Student: How does a binder grip a site where greasy leucine and methionine side chains mix with histidines and exposed loop backbone? The target is a DUF4399 domain-containing protein from Oxalobacteraceae.

Target sequence: MTPLASRLIQTLFCSAVLLASAASVTSAARAAEPSVSFTAPMDGATVTSPFDVKFAVSGMEIKPLGDMTPNTGHHHLLINAGPIPKGAPIPMDDTHLHYGKGQTEAKITLPPGKYALTMQFGDGAHQSYGPAMSKTINITVK

Starting minibinder: MEVVRRILSLSDDEAIRYFKRNISQLFAEVRTPEGIAHIAEVIDKIEEARGEEGLEKAREKMRELKRYLRREYGNQ

A model of the two together, with the target as the first chain:
Amino acid sequence: MTPLASRLIQTLFCSAVLLASAASVTSAARAAEPSVSFTAPMDGATVTSPFDVKFAVSGMEIKPLGDMTPNTGHHHLLINAGPIPKGAPIPMDDTHLHYGKGQTEAKITLPPGKYALTMQFGDGAHQSYGPAMSKTINITVK
Amino acid sequence: MEVVRRILSLSDDEAIRYFKRNISQLFAEVRTPEGIAHIAEVIDKIEEARGEEGLEKAREKMRELKRYLRREYGNQ
Repeated sequence: MTPLASRLIQTLFCSAVLLASAASVTSAARAAEPSVSFTAPMDGATVTSPFDVKFAVSGMEIKPLGDMTPNTGHHHLLINAGPIPKGAPIPMDDTHLHYGKGQTEAKITLPPGKYALTMQFGDGAHQSYGPAMSKTINITVK
Repeated sequence: MEVVRRILSLSDDEAIRYFKRNISQLFAEVRTPEGIAHIAEVIDKIEEARGEEGLEKAREKMRELKRYLRREYGNQ
């Protein structure tokens, strides 16, 4: 039995492990892009009025209307309307609902029918962050 | 200053209705931190409004906004 063979291999294995670890750290530095979503209702759901709508944002912070801090804003719910172009003003009317206190849920009443619901994130001055910060779902109200 | 002049020319109730239709253009015309805060307060009271007491709180904030707008833009 030769005890010398066990000492010759110890250094090469550590170098490969360190390189792999560095690559993993670099990949983790790219966070997911900012997004908005509905957490309720699910796309394709059938609901009865009144029903809950719940929304979430990732990669930006919720701030109330009037706060112009970059990368912050609040949710707008658009009923049968598509996303608003980036920088364009978001209407405020019966089909463009505004959650300017940073609400993340609402109770909605709609007549029976089919609806496209679009969640649009907007800044503190009612300007859209564009389609990249929007999500559309389709629902049926009984 | 189309939306600002219009708001200043209307009664408080009419100004609130016009304001609701023109919020985004008003923010485009009013860029100062104080002006933005006044606009936000009007929106808050409109959204909180329940019955006549809530409407009166919205009118109070509209009058405060008008006072600010007259001071800052009344000679333009």

Tutor: It has to cover nonpolar surface without stranding polar groups. Initially, binder helix 2 rests against the target's L65, P89, M92, A125 and H126, while helix 3 meets L65, G66, M92 and H98. All structures and binding effects here are computed, not measured.

Student: If the binder carries D44->I in the first round, does binding get stronger?

Tutor: No, predicted binding stays about the same. On helix 3, aspartate and isoleucine alike only graze the target's K101. Binder I36 picks up target M68 without evident benefit, so the starting design remains the current lead.

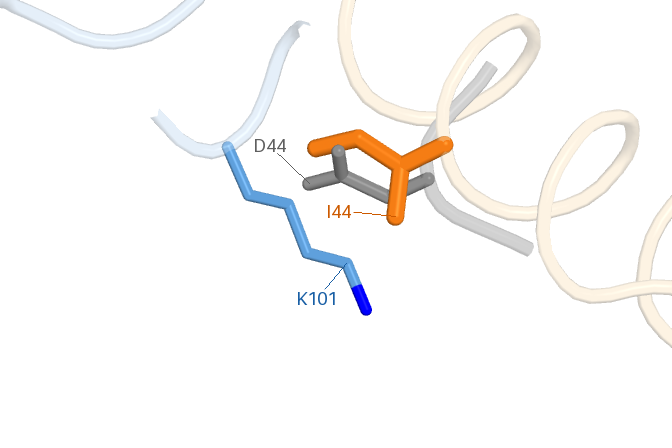
D44->I beside target K101, with the old side chain gray, the new one orange and target residues blue. The close-ups each come from a single predicted structure, whose polar contacts are dashed; only those that persist from model to model count as bonds in the text.

Student: If we make S24->T/I43->F, do we lose affinity?

Tutor: No, predicted affinity rises greatly, and this becomes the current lead. On helix 3, isoleucine reaches only the target's L65, whereas phenylalanine spans L65, M92, H98 and H126. On helix 2, position 24 leaves target P89 to lie against Q127 and hydrogen-bond to the A125 backbone. Both changes look useful, but this round cannot divide the credit.

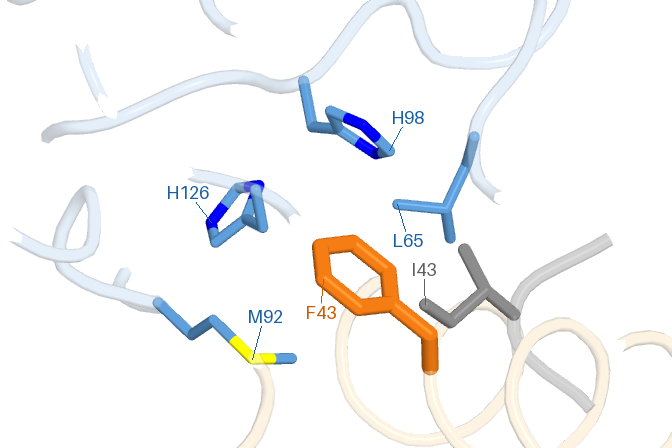
I43->F among target L65, M92, H98 and H126.

Student: Does F43->W make the binder stickier?

Tutor: No, it is predicted to be far less sticky. Tryptophan keeps the target's L65 and M92 but loses both histidines. The binder shifts, and its T24 gives up the bond to target A125. The larger ring probably cannot fit where phenylalanine sits.

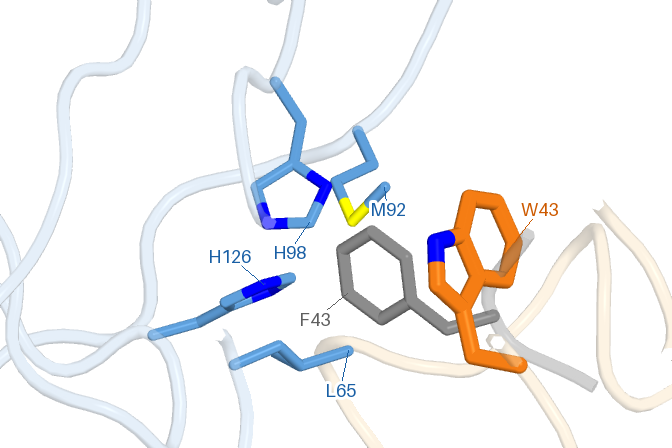
F43->W with target L65, M92, H98 and H126.

Student: What is the impact of D44->Y/L55->R on binding strength?

Tutor: Computed strength drops sharply. In the current lead, D44 forms a salt bridge with target K101. Tyrosine instead leans on that lysine and hydrogen-bonds to the target's L65 backbone, while the binder moves and loses T24's bond to target A125. Position 55, on helix 4, has no lasting target contact either way, though that doesn't clear it of blame.

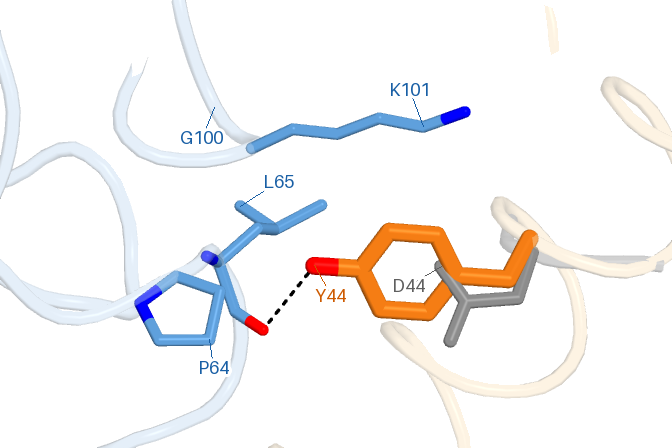
D44->Y near target L65, G100 and K101, with the old binder laid onto the new pose.

Student: Would A28->K/D44->Y strengthen binding?

Tutor: Yes, modelled binding strengthens, and both edits join the current lead. On helix 2, lysine hydrogen-bonds to target Q127, which alanine doesn't reach. Y44 trades the salt bridge for packing against the target's L65, H98 and K101, plus a hydrogen bond to the G100 backbone. The same tyrosine thus sits differently depending on its companion edit.

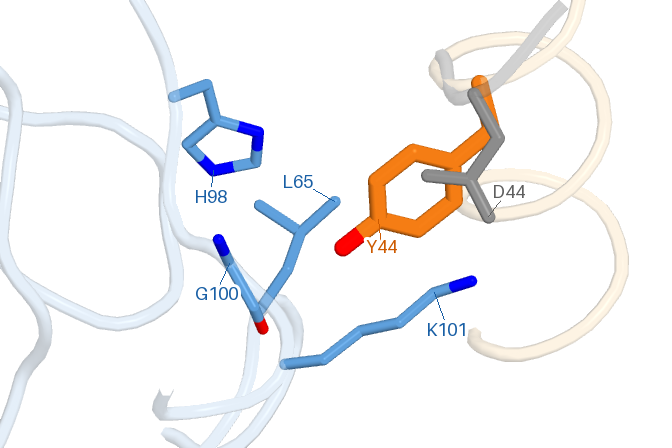
D44->Y among target L65, H98, G100 and K101.

Student: Do we lose affinity with E47->M?

Tutor: No, predicted affinity holds about level. This helix 3 glutamate touches and hydrogen-bonds to target H98. Methionine settles on target M92 instead, as do binder F19 and I23. The added nonpolar contact may offset the lost bond. The current lead keeps E47.

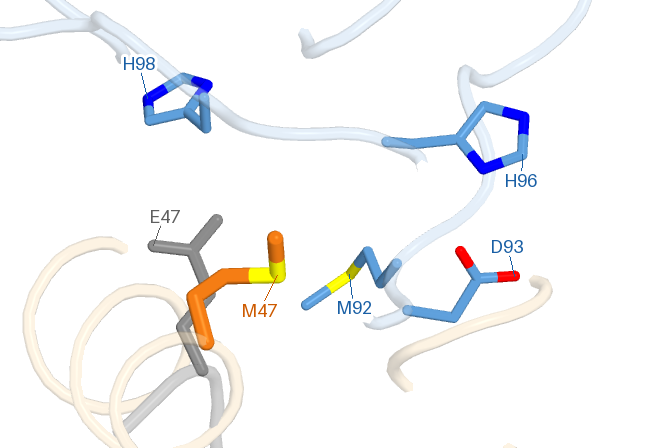
E47->M near target M92 and H98.

Student: Is the binder stickier with I23->R?

Tutor: No, far less sticky, by prediction. I23, on helix 2, rests against target H126. With arginine, no reliable bound arrangement emerges, so there are no new contacts to interpret. Plausibly, a long, charged side chain is hard to bury here.

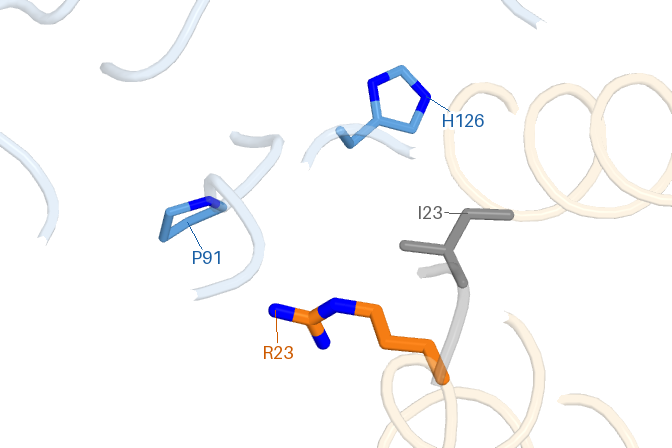
I23->R near target P91 and H126.

Student: How does A40->V affect binding strength?

Tutor: Computed strength increases, making this the current lead. Alanine on helix 3 only brushes target L65, while valine sits firmly against it, probably filling a small gap with its extra methyl groups. Binder F27 also regains contact with target M68.

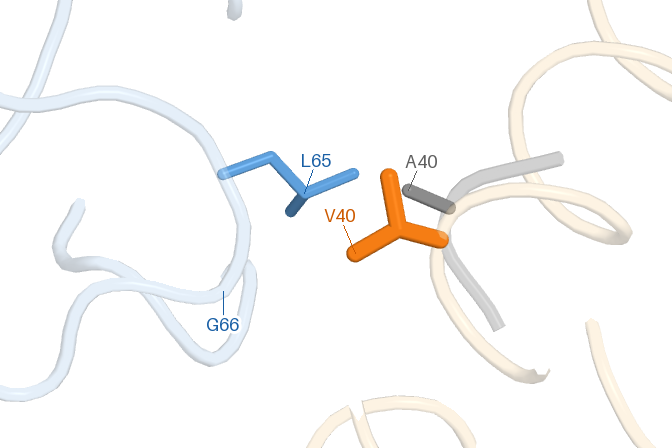
A40->V beside target L65 and G66.

Student: If the binder carries K20->A/T24->S, does it bind more strongly?

Tutor: No, it is expected to weaken. Shortening K20, on helix 2, removes most of its contact with target M92. Serine preserves what threonine now does, hydrogen-bonding to the target's A125 and H126 backbone and touching Q127. The lost lysine packing is a likely cause, but threonine's methyl group may matter too.

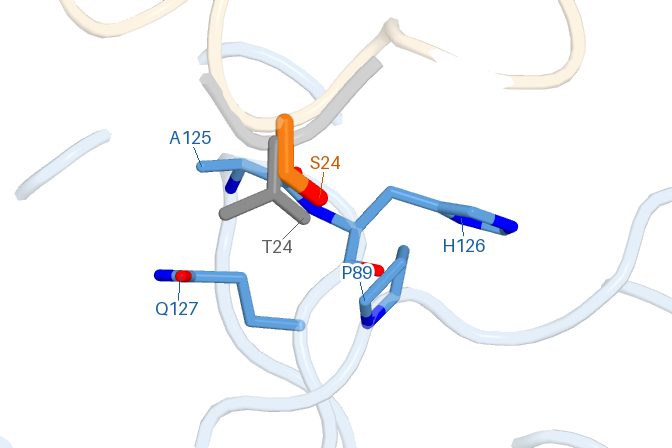
T24->S with target A125, H126 and Q127.

Student: Does making K28->N cost affinity?

Tutor: No, predicted affinity is roughly unchanged, although asparagine loses the hydrogen bond to target Q127. That bond seems to add little, which suggests Y44 drives the earlier gain from A28->K/D44->Y. The current lead retains K28.

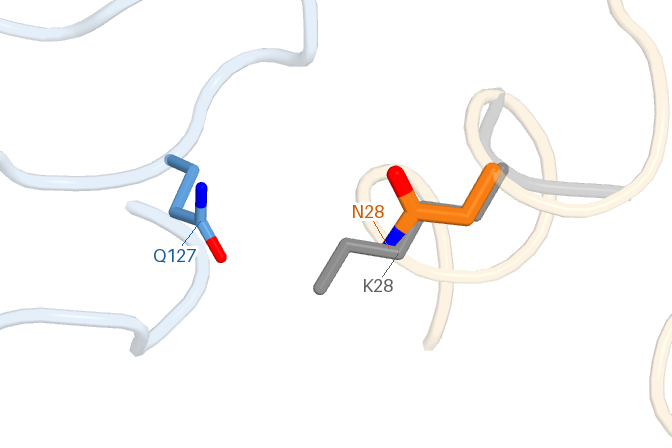
K28->N beside target Q127.

Student: Does F43->I make it stickier?

Tutor: No, it is modelled as less sticky. Isoleucine holds the target's L65 and M92 but misses H98 and H126, and binder Y44 also loses H98. Together with the tryptophan round, this suggests phenylalanine has the size and flat shape to reach both histidines.

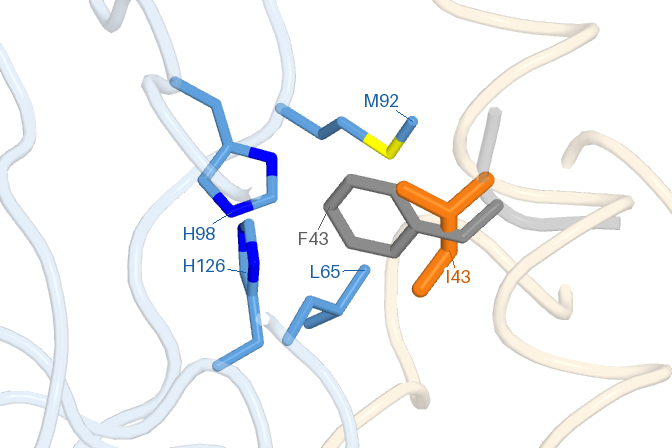
F43->I among target L65, M92, H98 and H126.

Student: What does T24->Y do to binding strength?

Tutor: Predicted strength falls steeply. Tyrosine lies against the target's A125 and Q127, but the backbone hydrogen bonds vanish, as does binder K28's bond to Q127. Its hydroxyl presumably sits too far from the helix to replace threonine's.

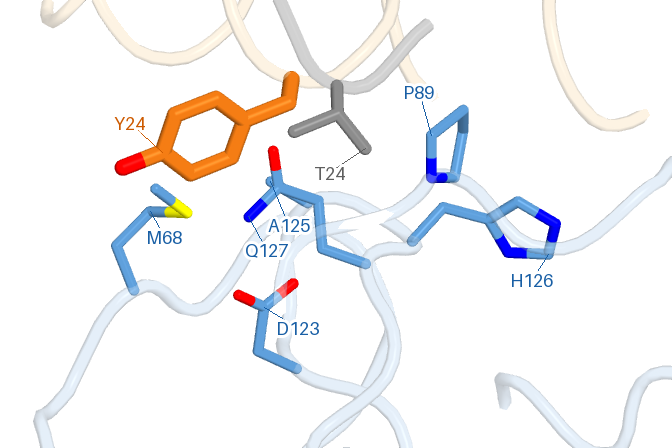
T24->Y near target A125, H126 and Q127.

Student: Would binding get stronger with K20->W/Y44->I?

Tutor: No, it is predicted to weaken greatly. Tryptophan touches target M92 as lysine does, but isoleucine abandons the target's L65, H98, G100 and K101. Along helix 3, binder V40, F43 and I46 also lose packing. Removing tyrosine looks the likelier cause, though this round doesn't isolate it.

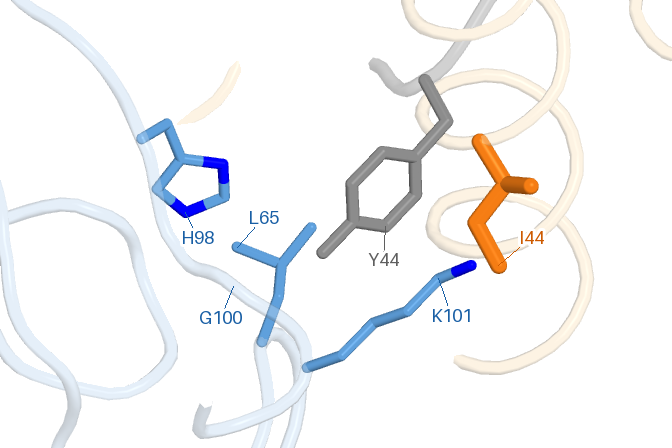
Y44->I with target L65, H98, G100 and K101.

Student: If we make I23->L, do we lose affinity?

Tutor: Yes, computed affinity falls. Both isomers touch target H126, so that contact doesn't explain it. Binder E47 loses its packing and hydrogen bond with target H98, hinting that different branching subtly disturbs the neighboring helix.

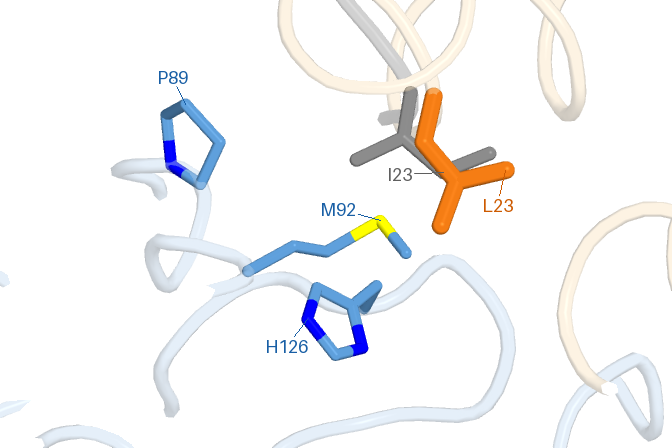
I23->L near target P89, M92 and H126.

Student: Does T24->W give a stickier binder?

Tutor: No, a much less sticky one is predicted. Tryptophan spreads over the target's P89, A125 and Q127 but forfeits the backbone hydrogen bonds, and binder K28 lets go of Q127. Broader contact apparently cannot repay those losses.

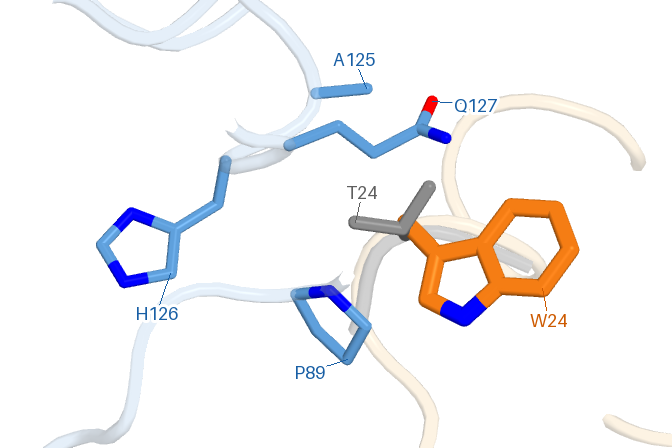
T24->W with target P89, A125, H126 and Q127.

Student: What is the effect of T24->A on binding strength?

Tutor: Modelled strength decreases. Alanine still touches target Q127 but has no hydroxyl for the A125 and H126 backbone. The loss is smaller than with the aromatic residues, suggesting that missing bonds carry one cost and excess bulk another.

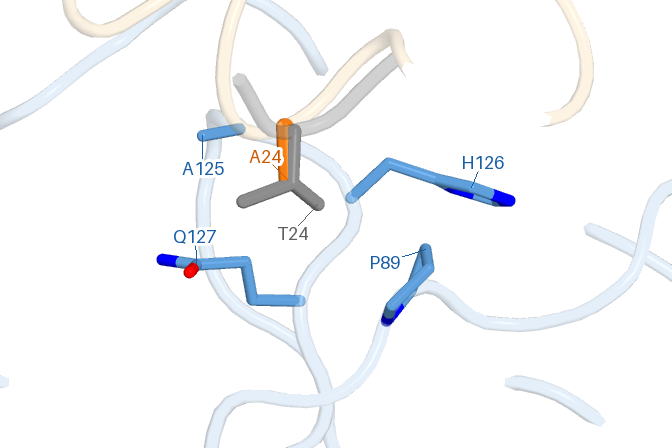
T24->A beside target A125, H126 and Q127.

Student: Which design comes out best overall?

Tutor: The one carrying S24->T/A28->K/A40->V/I43->F/D44->Y, which is predicted to bind far better than the start, with a confidently modelled interface.

Its sequence: MEVVRRILSLSDDEAIRYFKRNITQLFKEVRTPEGIAHIVEVFYKIEEARGEEGLEKAREKMRELKRYLRREYGNQ

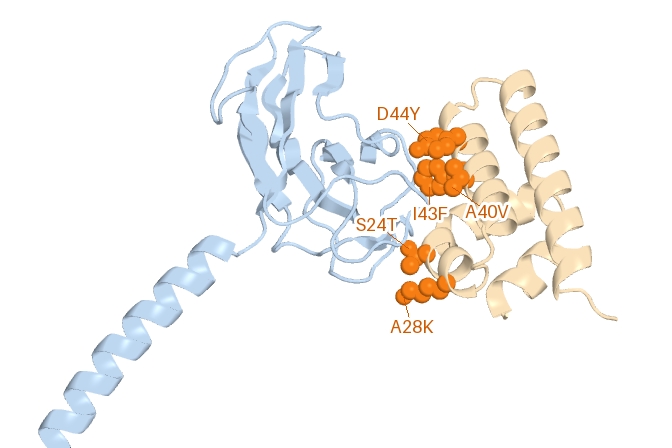
The final complex, with the target pale blue, the binder pale orange and side chains that differ from the start as orange spheres.

Student: So what does this target want from a binder?

Tutor: On helix 3, the predictions favor closely fitted packing: valine at 40 against target L65, phenylalanine at 43 spanning L65, M92 and both histidines, and tyrosine at 44 lying against L65, H98 and K101 while bonding to the G100 backbone.

On helix 2, they favor isoleucine at 23 against target H126 and a small hydroxyl residue, here threonine, at 24 for the A125 and H126 backbone. Binder K20 and I46 cover target M92, and binder F27 and I36 cover the loop around G66, though no round isolates their roles. Binder positions 28 and 47 tolerate the alternatives tried.

The predictions argue against arginine or even leucine at 23, aromatic bulk or a missing hydroxyl at 24, and a side chain at 43 that loses the target's histidines, whether larger or smaller than phenylalanine.